# Swapping side chains on a minibinder against a DUF1330 protein

The target was a DUF1330 domain-containing protein from Gammaproteobacteria, possibly one domain of a longer chain. Its site comprised one face of a helix and the neighboring loops and strands.

Target sequence: MTFYSVMAITPTDDSWVPEYMRAIKGLVDKHHGQFLARTNRHQRLEGRGEDAAVRIIVAWPSKQAALDFLNDAEYAPHLAARSRGAINHHFLIEGCVNL

Starting minibinder, 80 residues: EEEEEDDEGLSPEEREARRIARLQRKAFLEILDLMWDFLDKHGEEDEERWERVVKFFKENAGNRDYVKMLARVKEILEGQ

A model of the two together, with the target as the first chain:
Amino acid sequence: MTFYSVMAITPTDDSWVPEYMRAIKGLVDKHHGQFLARTNRHQRLEGRGEDAAVRIIVAWPSKQAALDFLNDAEYAPHLAARSRGAINHHFLIEGCVNL
Amino acid sequence: EEEEEDDEGLSPEEREARRIARLQRKAFLEILDLMWDFLDKHGEEDEERWERVVKFFKENAGNRDYVKMLARVKEILEGQ
């Protein structure tokens, strides 16, 4: 069952970003994820609030693959840096059409 | 810069500061795109150029003049 990471990220400090960017490309690939979107080119069609700086969608072959990525020891320092240096909204969504 | 719709009610100094901030944000996002495209094209094949731009970015992060930094990042990553 495909799962999706759906993220909206607004950096509040940018010193962590280059190393994070390189790490995430490698780690997503290591865990068989595929970037479907990573862009600042997005448009609010409805709703209120501030727009995120970057939107990201990653497809994972399974829930376990997404969780293995999130729990990867190599990722841990980069996750911590992003958590301190950005406003983050992050969901893992099951790729099904059910309620 | 009355063409910038979010400036209503701001002093001239505040409007100019916001205009500058938007230009710097645009430059920052452009730097990120250049770095991402470099990683996508070269992966780990060109570690030397990657490390040069990362070092430059970190040494200049407190400066926050991303417009100026963008020119240098292009030089490093595009072989200028």

The target's helix presented nonpolar Pro18 and Met21 among charged Glu19, Arg22 and Lys25. Its Asp14 lay in the preceding loop, and Arg38 and Asn40 on a nearby strand and loop. All structures and binding outcomes here were computed, and none came from an assay. Each variant was built on the running best, initially the starting design, and every swap was on the binder.

## Asp40→Glu/Arg64→Glu/Tyr66→His

This variant put Asp40→Glu/Arg64→Glu/Tyr66→His on the binder; predicted affinity matched the running best. Loop position 64 lost its salt bridges to target Asp13 and Asp14, and position 40 in helix 1 lost its bridge to target Lys25. In helix 3, His66 kept tyrosine's hydrogen bond to target Asp14. The bridges seemed dispensable here, but the swaps were not kept.

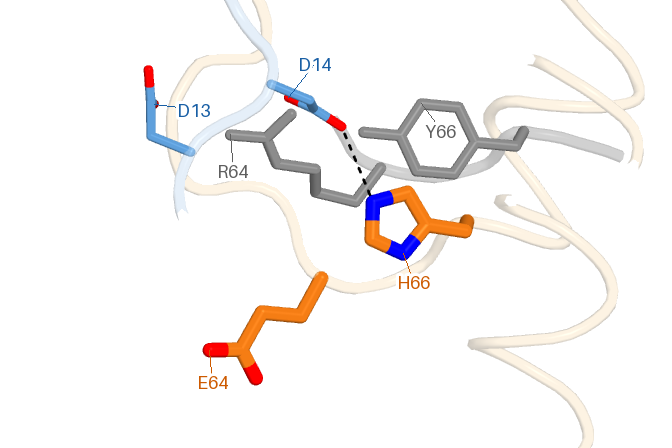
Tyr66→His and Arg64→Glu near target Asp13 and Asp14, with old side chains gray, new ones orange and target residues blue. Dashes in these pictures mark polar contacts in a single prediction; a bond that most other predictions lack is treated as absent in the text.

## Glu47→Tyr/Tyr66→Pro

With Glu47→Tyr/Tyr66→Pro in place, predicted binding fell. In helix 2, Tyr47 rested against target Arg22 where glutamate had formed a salt bridge. Pro66 gave up both hydrogen bonding and packing with target Asp14. Proline has no polar side chain to offer a carboxylate, which may have contributed.

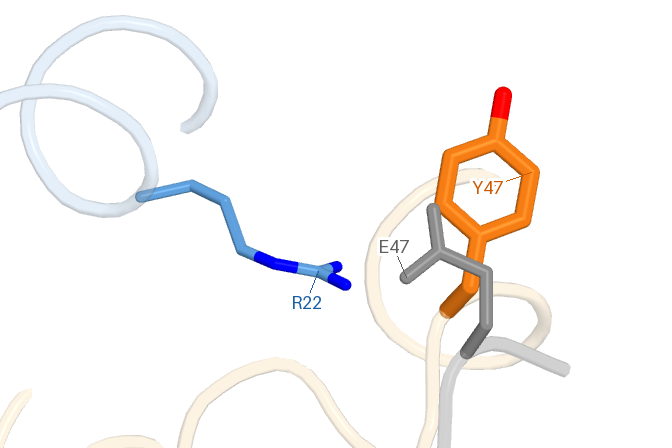
Glu47→Tyr beside target Arg22.

## Glu44→Asp/Trp50→Met

The Glu44→Asp/Trp50→Met variant was compared with the running best, and its predicted binding was equivalent. Met50 in helix 2 covered target Pro18 and Arg22 as tryptophan had, suggesting that the large ring was unnecessary. Loop position 44 lost only a marginal contact with target Arg22. The starting design remained the running best.

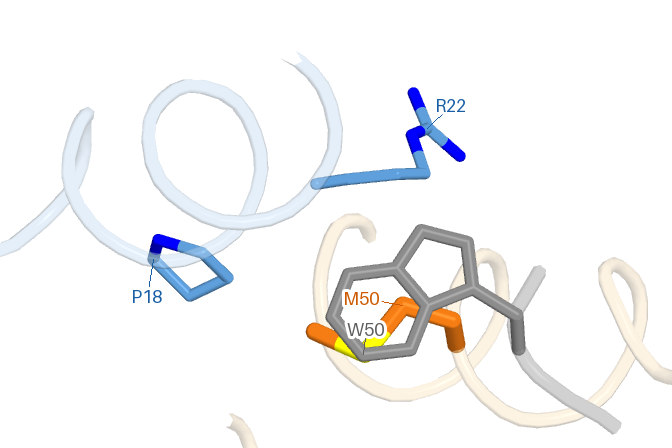
Trp50→Met with target Pro18 and Arg22.

## Met35→Leu/Leu39→Val

The effect of Met35→Leu/Leu39→Val on predicted binding was neutral. In helix 1, position 35 kept target Pro18 and gained target Met21, while the shorter Val39 lost that methionine but retained target Arg22 and Lys25. The changes may have offset each other, and neither was carried forward.

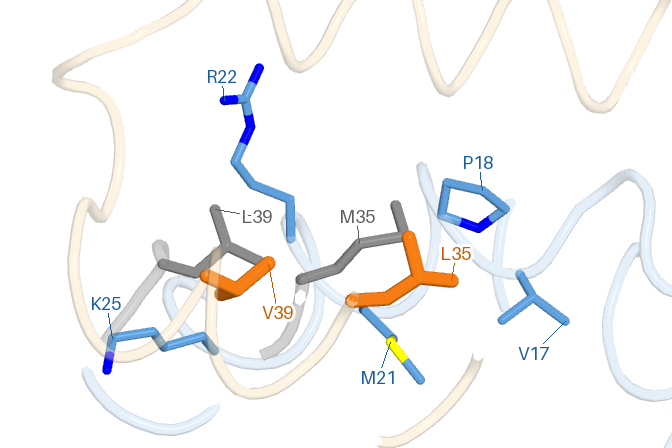
Leu39→Val and Met35→Leu along target Pro18, Met21, Arg22 and Lys25.

## Met35→Ile/Glu51→Asp

This variant carried Met35→Ile/Glu51→Asp; predicted affinity increased relative to the running best. Ile35 lay against both target Pro18 and Met21, whereas methionine had engaged only the proline. The shorter Asp51 in helix 2 lost the salt bridge to target Arg22. Broader nonpolar packing was a plausible cause, although the swaps were not separated. Both were carried forward.

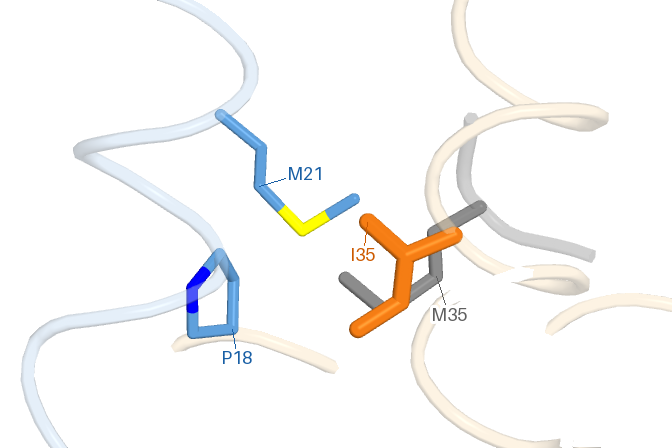
Met35→Ile with target Pro18 and Met21.

## Leu32→Ile/Trp36→Met

With Leu32→Ile/Trp36→Met in place, modelled binding fell. Ile32 firmed up a glancing contact with target Met21. A turn further along helix 1, however, Trp36 had spanned target Met21, Lys25, Phe35 and Arg38, and methionine retained only the first and last. A slender chain probably could not replace the broad indole.

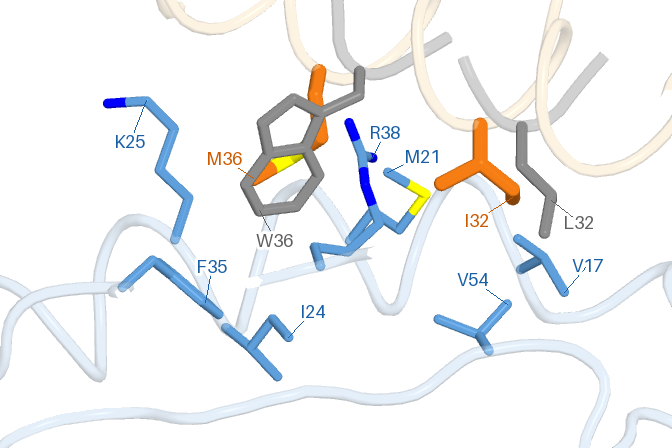
Trp36→Met and Leu32→Ile among target residues including Met21, Lys25, Phe35 and Arg38.

## Phe57→Met/Ala61→Val

Set against the running best, the Phe57→Met/Ala61→Val variant was predicted to bind worse. Met57 in helix 2 still met target Asp14 and Pro18, and loop position 61 remained peripheral. Binder Tyr66 lost its hydrogen bond to target Asp14. The flat phenylalanine ring may have fitted this surface better than a flexible chain with the same partners.

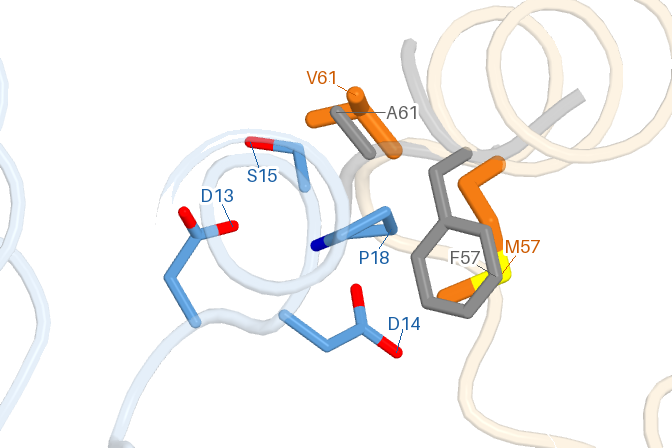
Phe57→Met and Ala61→Val near target Asp13, Asp14, Ser15 and Pro18.

## Asp33→Ser/Lys58→Glu/Tyr66→Gln

The effect of Asp33→Ser/Lys58→Glu/Tyr66→Gln on predicted binding was strongly detrimental. Lys58 in helix 2 had paired with target Glu19, and glutamate instead brought two negative charges together. Gln66 only grazed target Asp14, losing tyrosine's hydrogen bond, while Ser33 lost faint contacts with target Arg38 and Asn40. Repulsion likely compounded these losses.

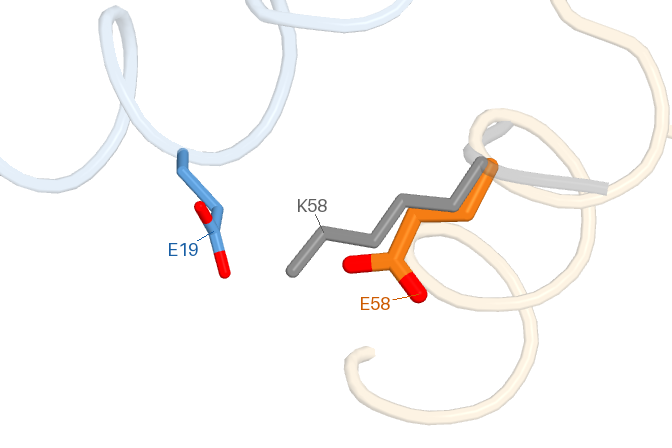
Lys58→Glu beside target Glu19.

## Leu23→Glu/Ile35→Leu/Glu44→Ser

This variant introduced Leu23→Glu/Ile35→Leu/Glu44→Ser; computed affinity decreased relative to the running best. Leu35 held target Met21 but, in this background, missed target Pro18. Position 23 lay outside the interface and Glu44 had only brushed target Arg22, so the shape at 35 was the likeliest explanation, despite contacts gained elsewhere.

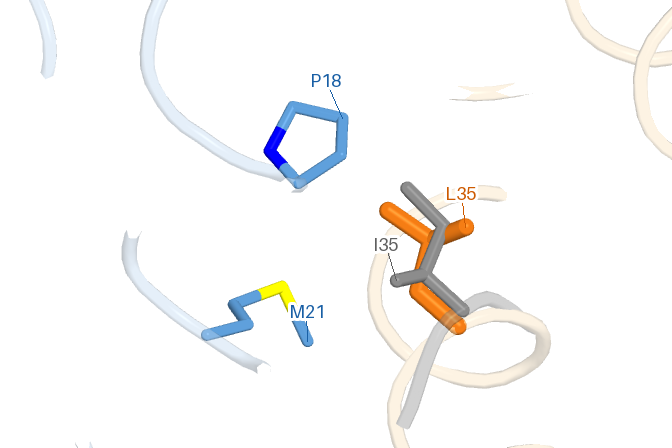
Ile35→Leu with target Pro18 and Met21.

## Asp46→Gln/Phe57→Leu/Arg64→Lys

With Asp46→Gln/Phe57→Leu/Arg64→Lys in place, predicted binding fell. Leu57 kept target Pro18 but no longer reached target Asp14. Loop positions 46 and 64 had little or no contact before or after, which again pointed toward the missing aromatic ring.

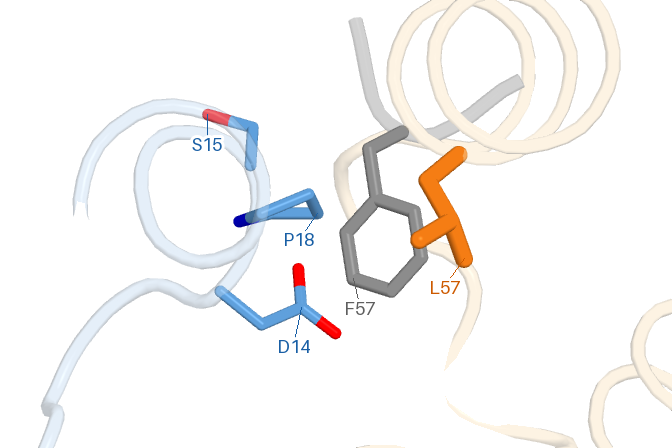
Phe57→Leu near target Asp14, Ser15 and Pro18.

## Lys55→Ala/Met69→Lys

The Lys55→Ala/Met69→Lys variant was compared with the running best, and its predicted binding was better. Met69 in helix 3 had merely skimmed target Asp14, whereas lysine formed a salt bridge with it, although binder Tyr66 lost its hydrogen bond there. Position 55 had no lasting target partner in either form, so the new charge pair probably supplied the gain. Both swaps were kept.

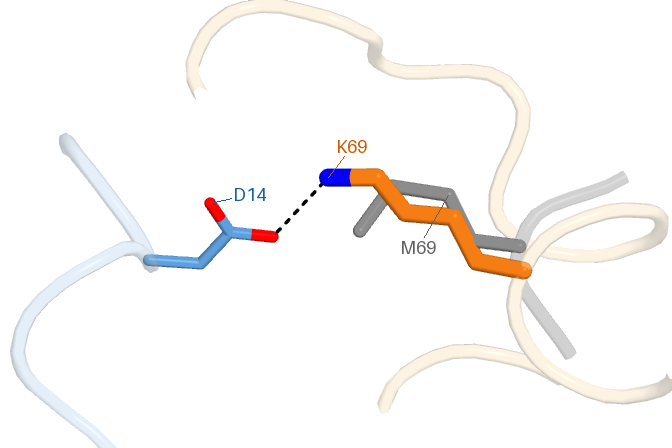
Met69→Lys beside target Asp14.

## Ile35→Val/Trp36→Phe

The effect of Ile35→Val/Trp36→Phe on modelled binding was strongly detrimental. Val35 lost target Pro18, and Phe36 lost target Lys25 and Phe35. The binder also shifted on the target, and its Leu32, Asp33 and Leu39 each lost a contact. Shrinking two adjacent central residues seemed to unseat helix 1.

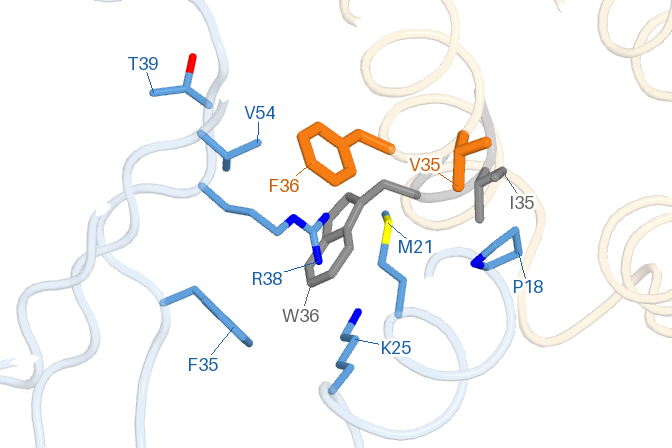
Trp36→Phe and Ile35→Val among target residues including Pro18, Met21, Lys25, Phe35 and Arg38.

## Leu23→Ala/Glu44→Asp/Glu47→Ala

This variant put Leu23→Ala/Glu44→Asp/Glu47→Ala on the binder; predicted affinity decreased relative to the running best. Ala47 gave up the salt bridge to target Arg22, but Asp44 formed one instead. Position 23 stayed clear of the target, and binder Leu32 slipped off target Met21. These contacts did not clearly explain the decline.

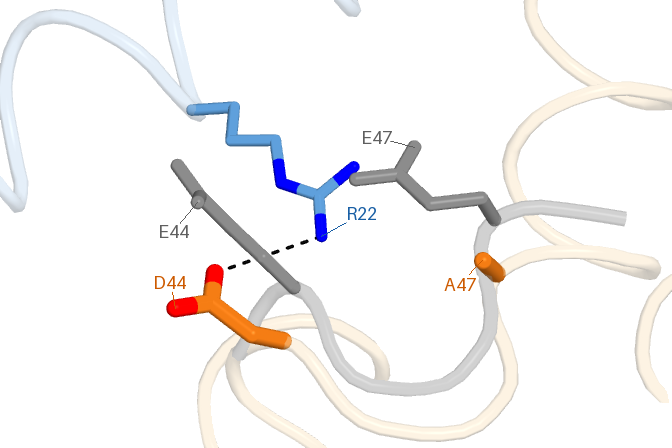
Glu44→Asp and Glu47→Ala around target Arg22.

## Val54→Leu/Phe57→Met/Lys58→Asp

With Val54→Leu/Phe57→Met/Lys58→Asp in place, predicted binding fell sharply. In helix 2, Leu54 kept target Glu19 and added target Pro18, and Met57 retained the ring's partners. Asp58 lost the salt bridge to target Glu19. Removing both the ring and the complementary charge probably outweighed the extra packing.

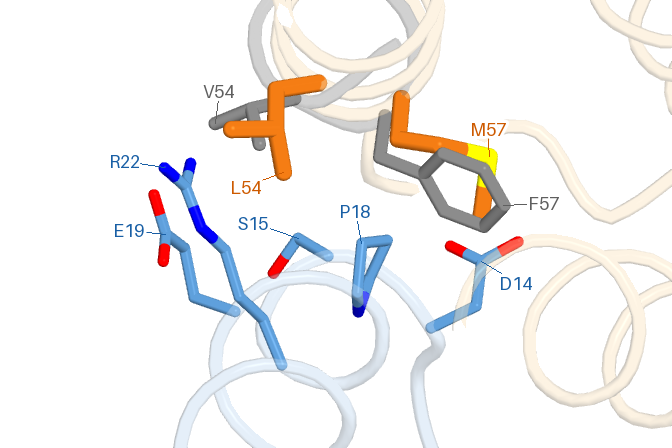
Phe57→Met and Val54→Leu near target Asp14, Ser15, Pro18, Glu19 and Arg22.

## Glu47→Pro/Trp50→Met/Arg72→Val

Set against the running best, the Glu47→Pro/Trp50→Met/Arg72→Val variant was predicted to bind better. Position 47 lost its salt bridge to target Arg22, and binder Asp51 took over. Met50 kept tryptophan's partners, binder Val53 and Val54 settled onto target Pro18, and position 72 remained outside the interface. Proline is often tolerated at the start of a helix and, with the smaller Met50, may have let helix 2 sit closer. All three swaps were carried forward.

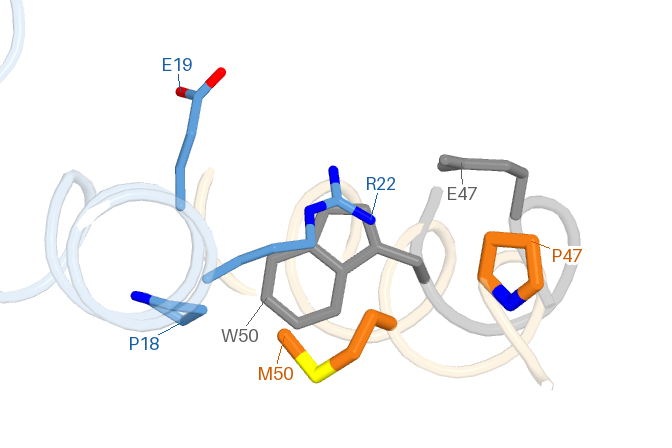
Trp50→Met and Glu47→Pro near target Pro18, Glu19 and Arg22.

## Ile35→Met/Glu45→Ser/Val54→Ala

The effect of Ile35→Met/Glu45→Ser/Val54→Ala on computed binding was detrimental. Ala54 kept target Glu19 but fell short of target Pro18. Met35 retained isoleucine's partners, and loop position 45 had none. Binder Leu39 and Asp40 also let go of target Lys25. Thinner packing at 54 and greater flexibility at 35 could both have mattered.

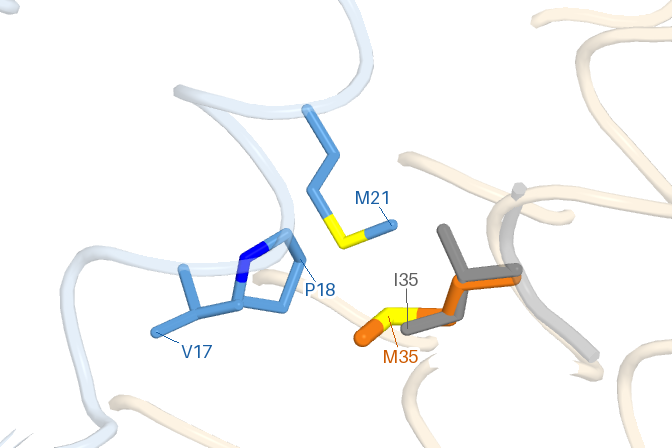
Ile35→Met with target Val17, Pro18 and Met21.

## Asp40→Asn/Phe57→Leu

This variant carried Asp40→Asn/Phe57→Leu; predicted affinity decreased greatly relative to the running best. Neutral Asn40 reduced a salt bridge with target Lys25 to a hydrogen bond. Leu57 still met target Asp14 and Pro18, but binder Leu29, Leu39 and Met50 each lost a contact. The result fitted a preference for phenylalanine at 57, though the lost charge may have contributed.

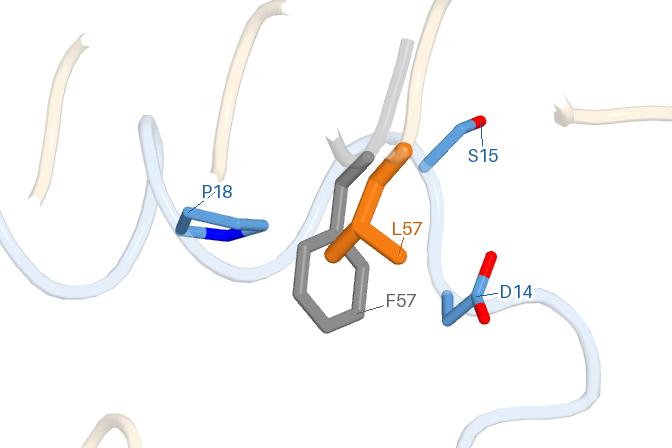
Phe57→Leu with target Asp14, Ser15 and Pro18.

## Asp6→Glu/Asp33→Asn/Tyr66→Lys

With Asp6→Glu/Asp33→Asn/Tyr66→Lys in place, predicted binding rose. Lys66 preserved the packing against target Asp14 and replaced a hydrogen bond with a salt bridge. Asn33 kept a hydrogen bond to target Asn40 but lost a bridge to target Arg41, while loop position 6 stayed uninvolved. Binder Trp36 gained target Thr39 and Val54 as helix 1 released target Lys25. The added charge pair plausibly helped, and all three swaps were kept.

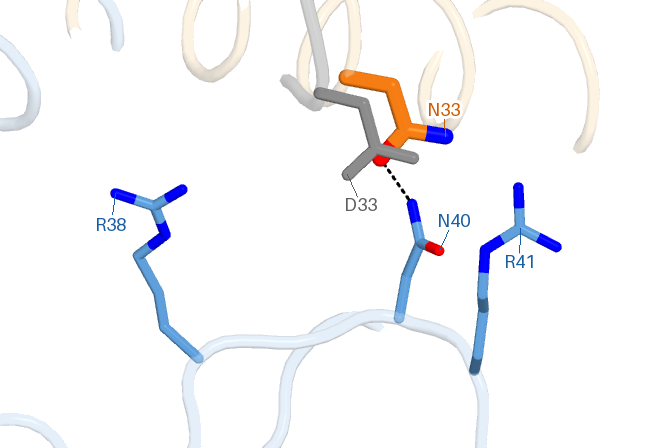
Asp33→Asn near target Arg38, Asn40 and Arg41.

## Glu44→Lys/Val53→Ala/Lys66→Val

The Glu44→Lys/Val53→Ala/Lys66→Val variant was compared with the running best, and its predicted binding was worse. Val66 lost the salt bridge and most of the contact with target Asp14, and Ala53 scarcely reached target Pro18, where valine had rested. Position 44 remained unengaged. Either shortened side chain could have caused the decline, as could the loss of hydrogen bonds to target Asn40.

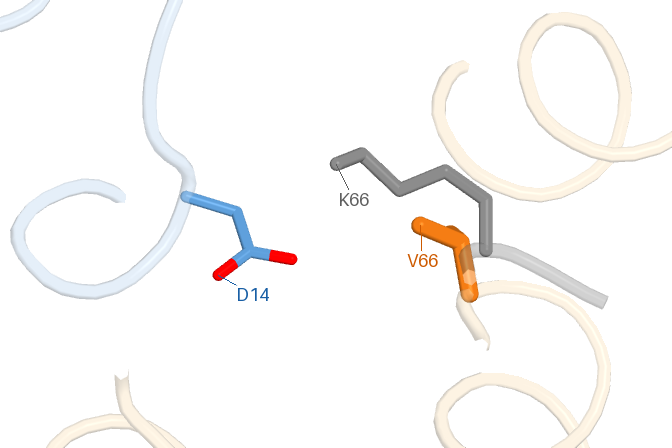
Lys66→Val beside target Asp14.

## The overall best design

The best design combined Asp6→Glu/Asp33→Asn/Met35→Ile/Glu47→Pro/Trp50→Met/Glu51→Asp/Lys55→Ala/Tyr66→Lys/Met69→Lys/Arg72→Val. It was predicted to bind far better than the start, with a confidently modelled interface.

Final sequence: EEEEEEDEGLSPEEREARRIARLQRKAFLEILNLIWDFLDKHGEEDPERMDRVVAFFKENAGNRDKVKKLAVVKEILEGQ

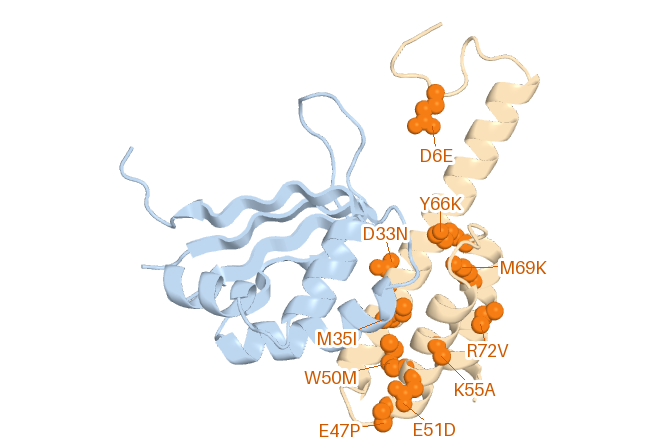
The final complex, with the target pale blue, the binder pale orange and side chains that differ from the start as orange spheres.

## What the target wanted from a binder

The predictions favored close nonpolar cover over target Pro18 and Met21, supplied by binder Leu32, Ile35, Trp36 and Leu39 in helix 1 and Met50, Val53, Val54 and Phe57 in helix 2. Because swaps came in groups, individual preferences were inferred: isoleucine at 35, a broad indole at 36, an aromatic ring at 57, and more bulk than alanine at 53 and 54. Position 50 accepted methionine or tryptophan.

Around that center, they favored complementary charges: binder Lys66 and Lys69 for target Asp14, binder Lys58 for target Glu19, and an acid near target Arg22, finally binder Asp51. At the other edge, binder Asn33 and the Leu29 backbone hydrogen-bonded to target Asn40, and binder Asp40 paired with target Arg38. Some salt bridges, including those from binder positions 33, 47 and 64, could be lost without a net predicted cost.

The changes to avoid on the binder were those that recurred in variants with weaker predicted binding: an acid at 58, a smaller residue at 36, leucine or methionine at 57, and a side chain at 66 that failed to engage target Asp14.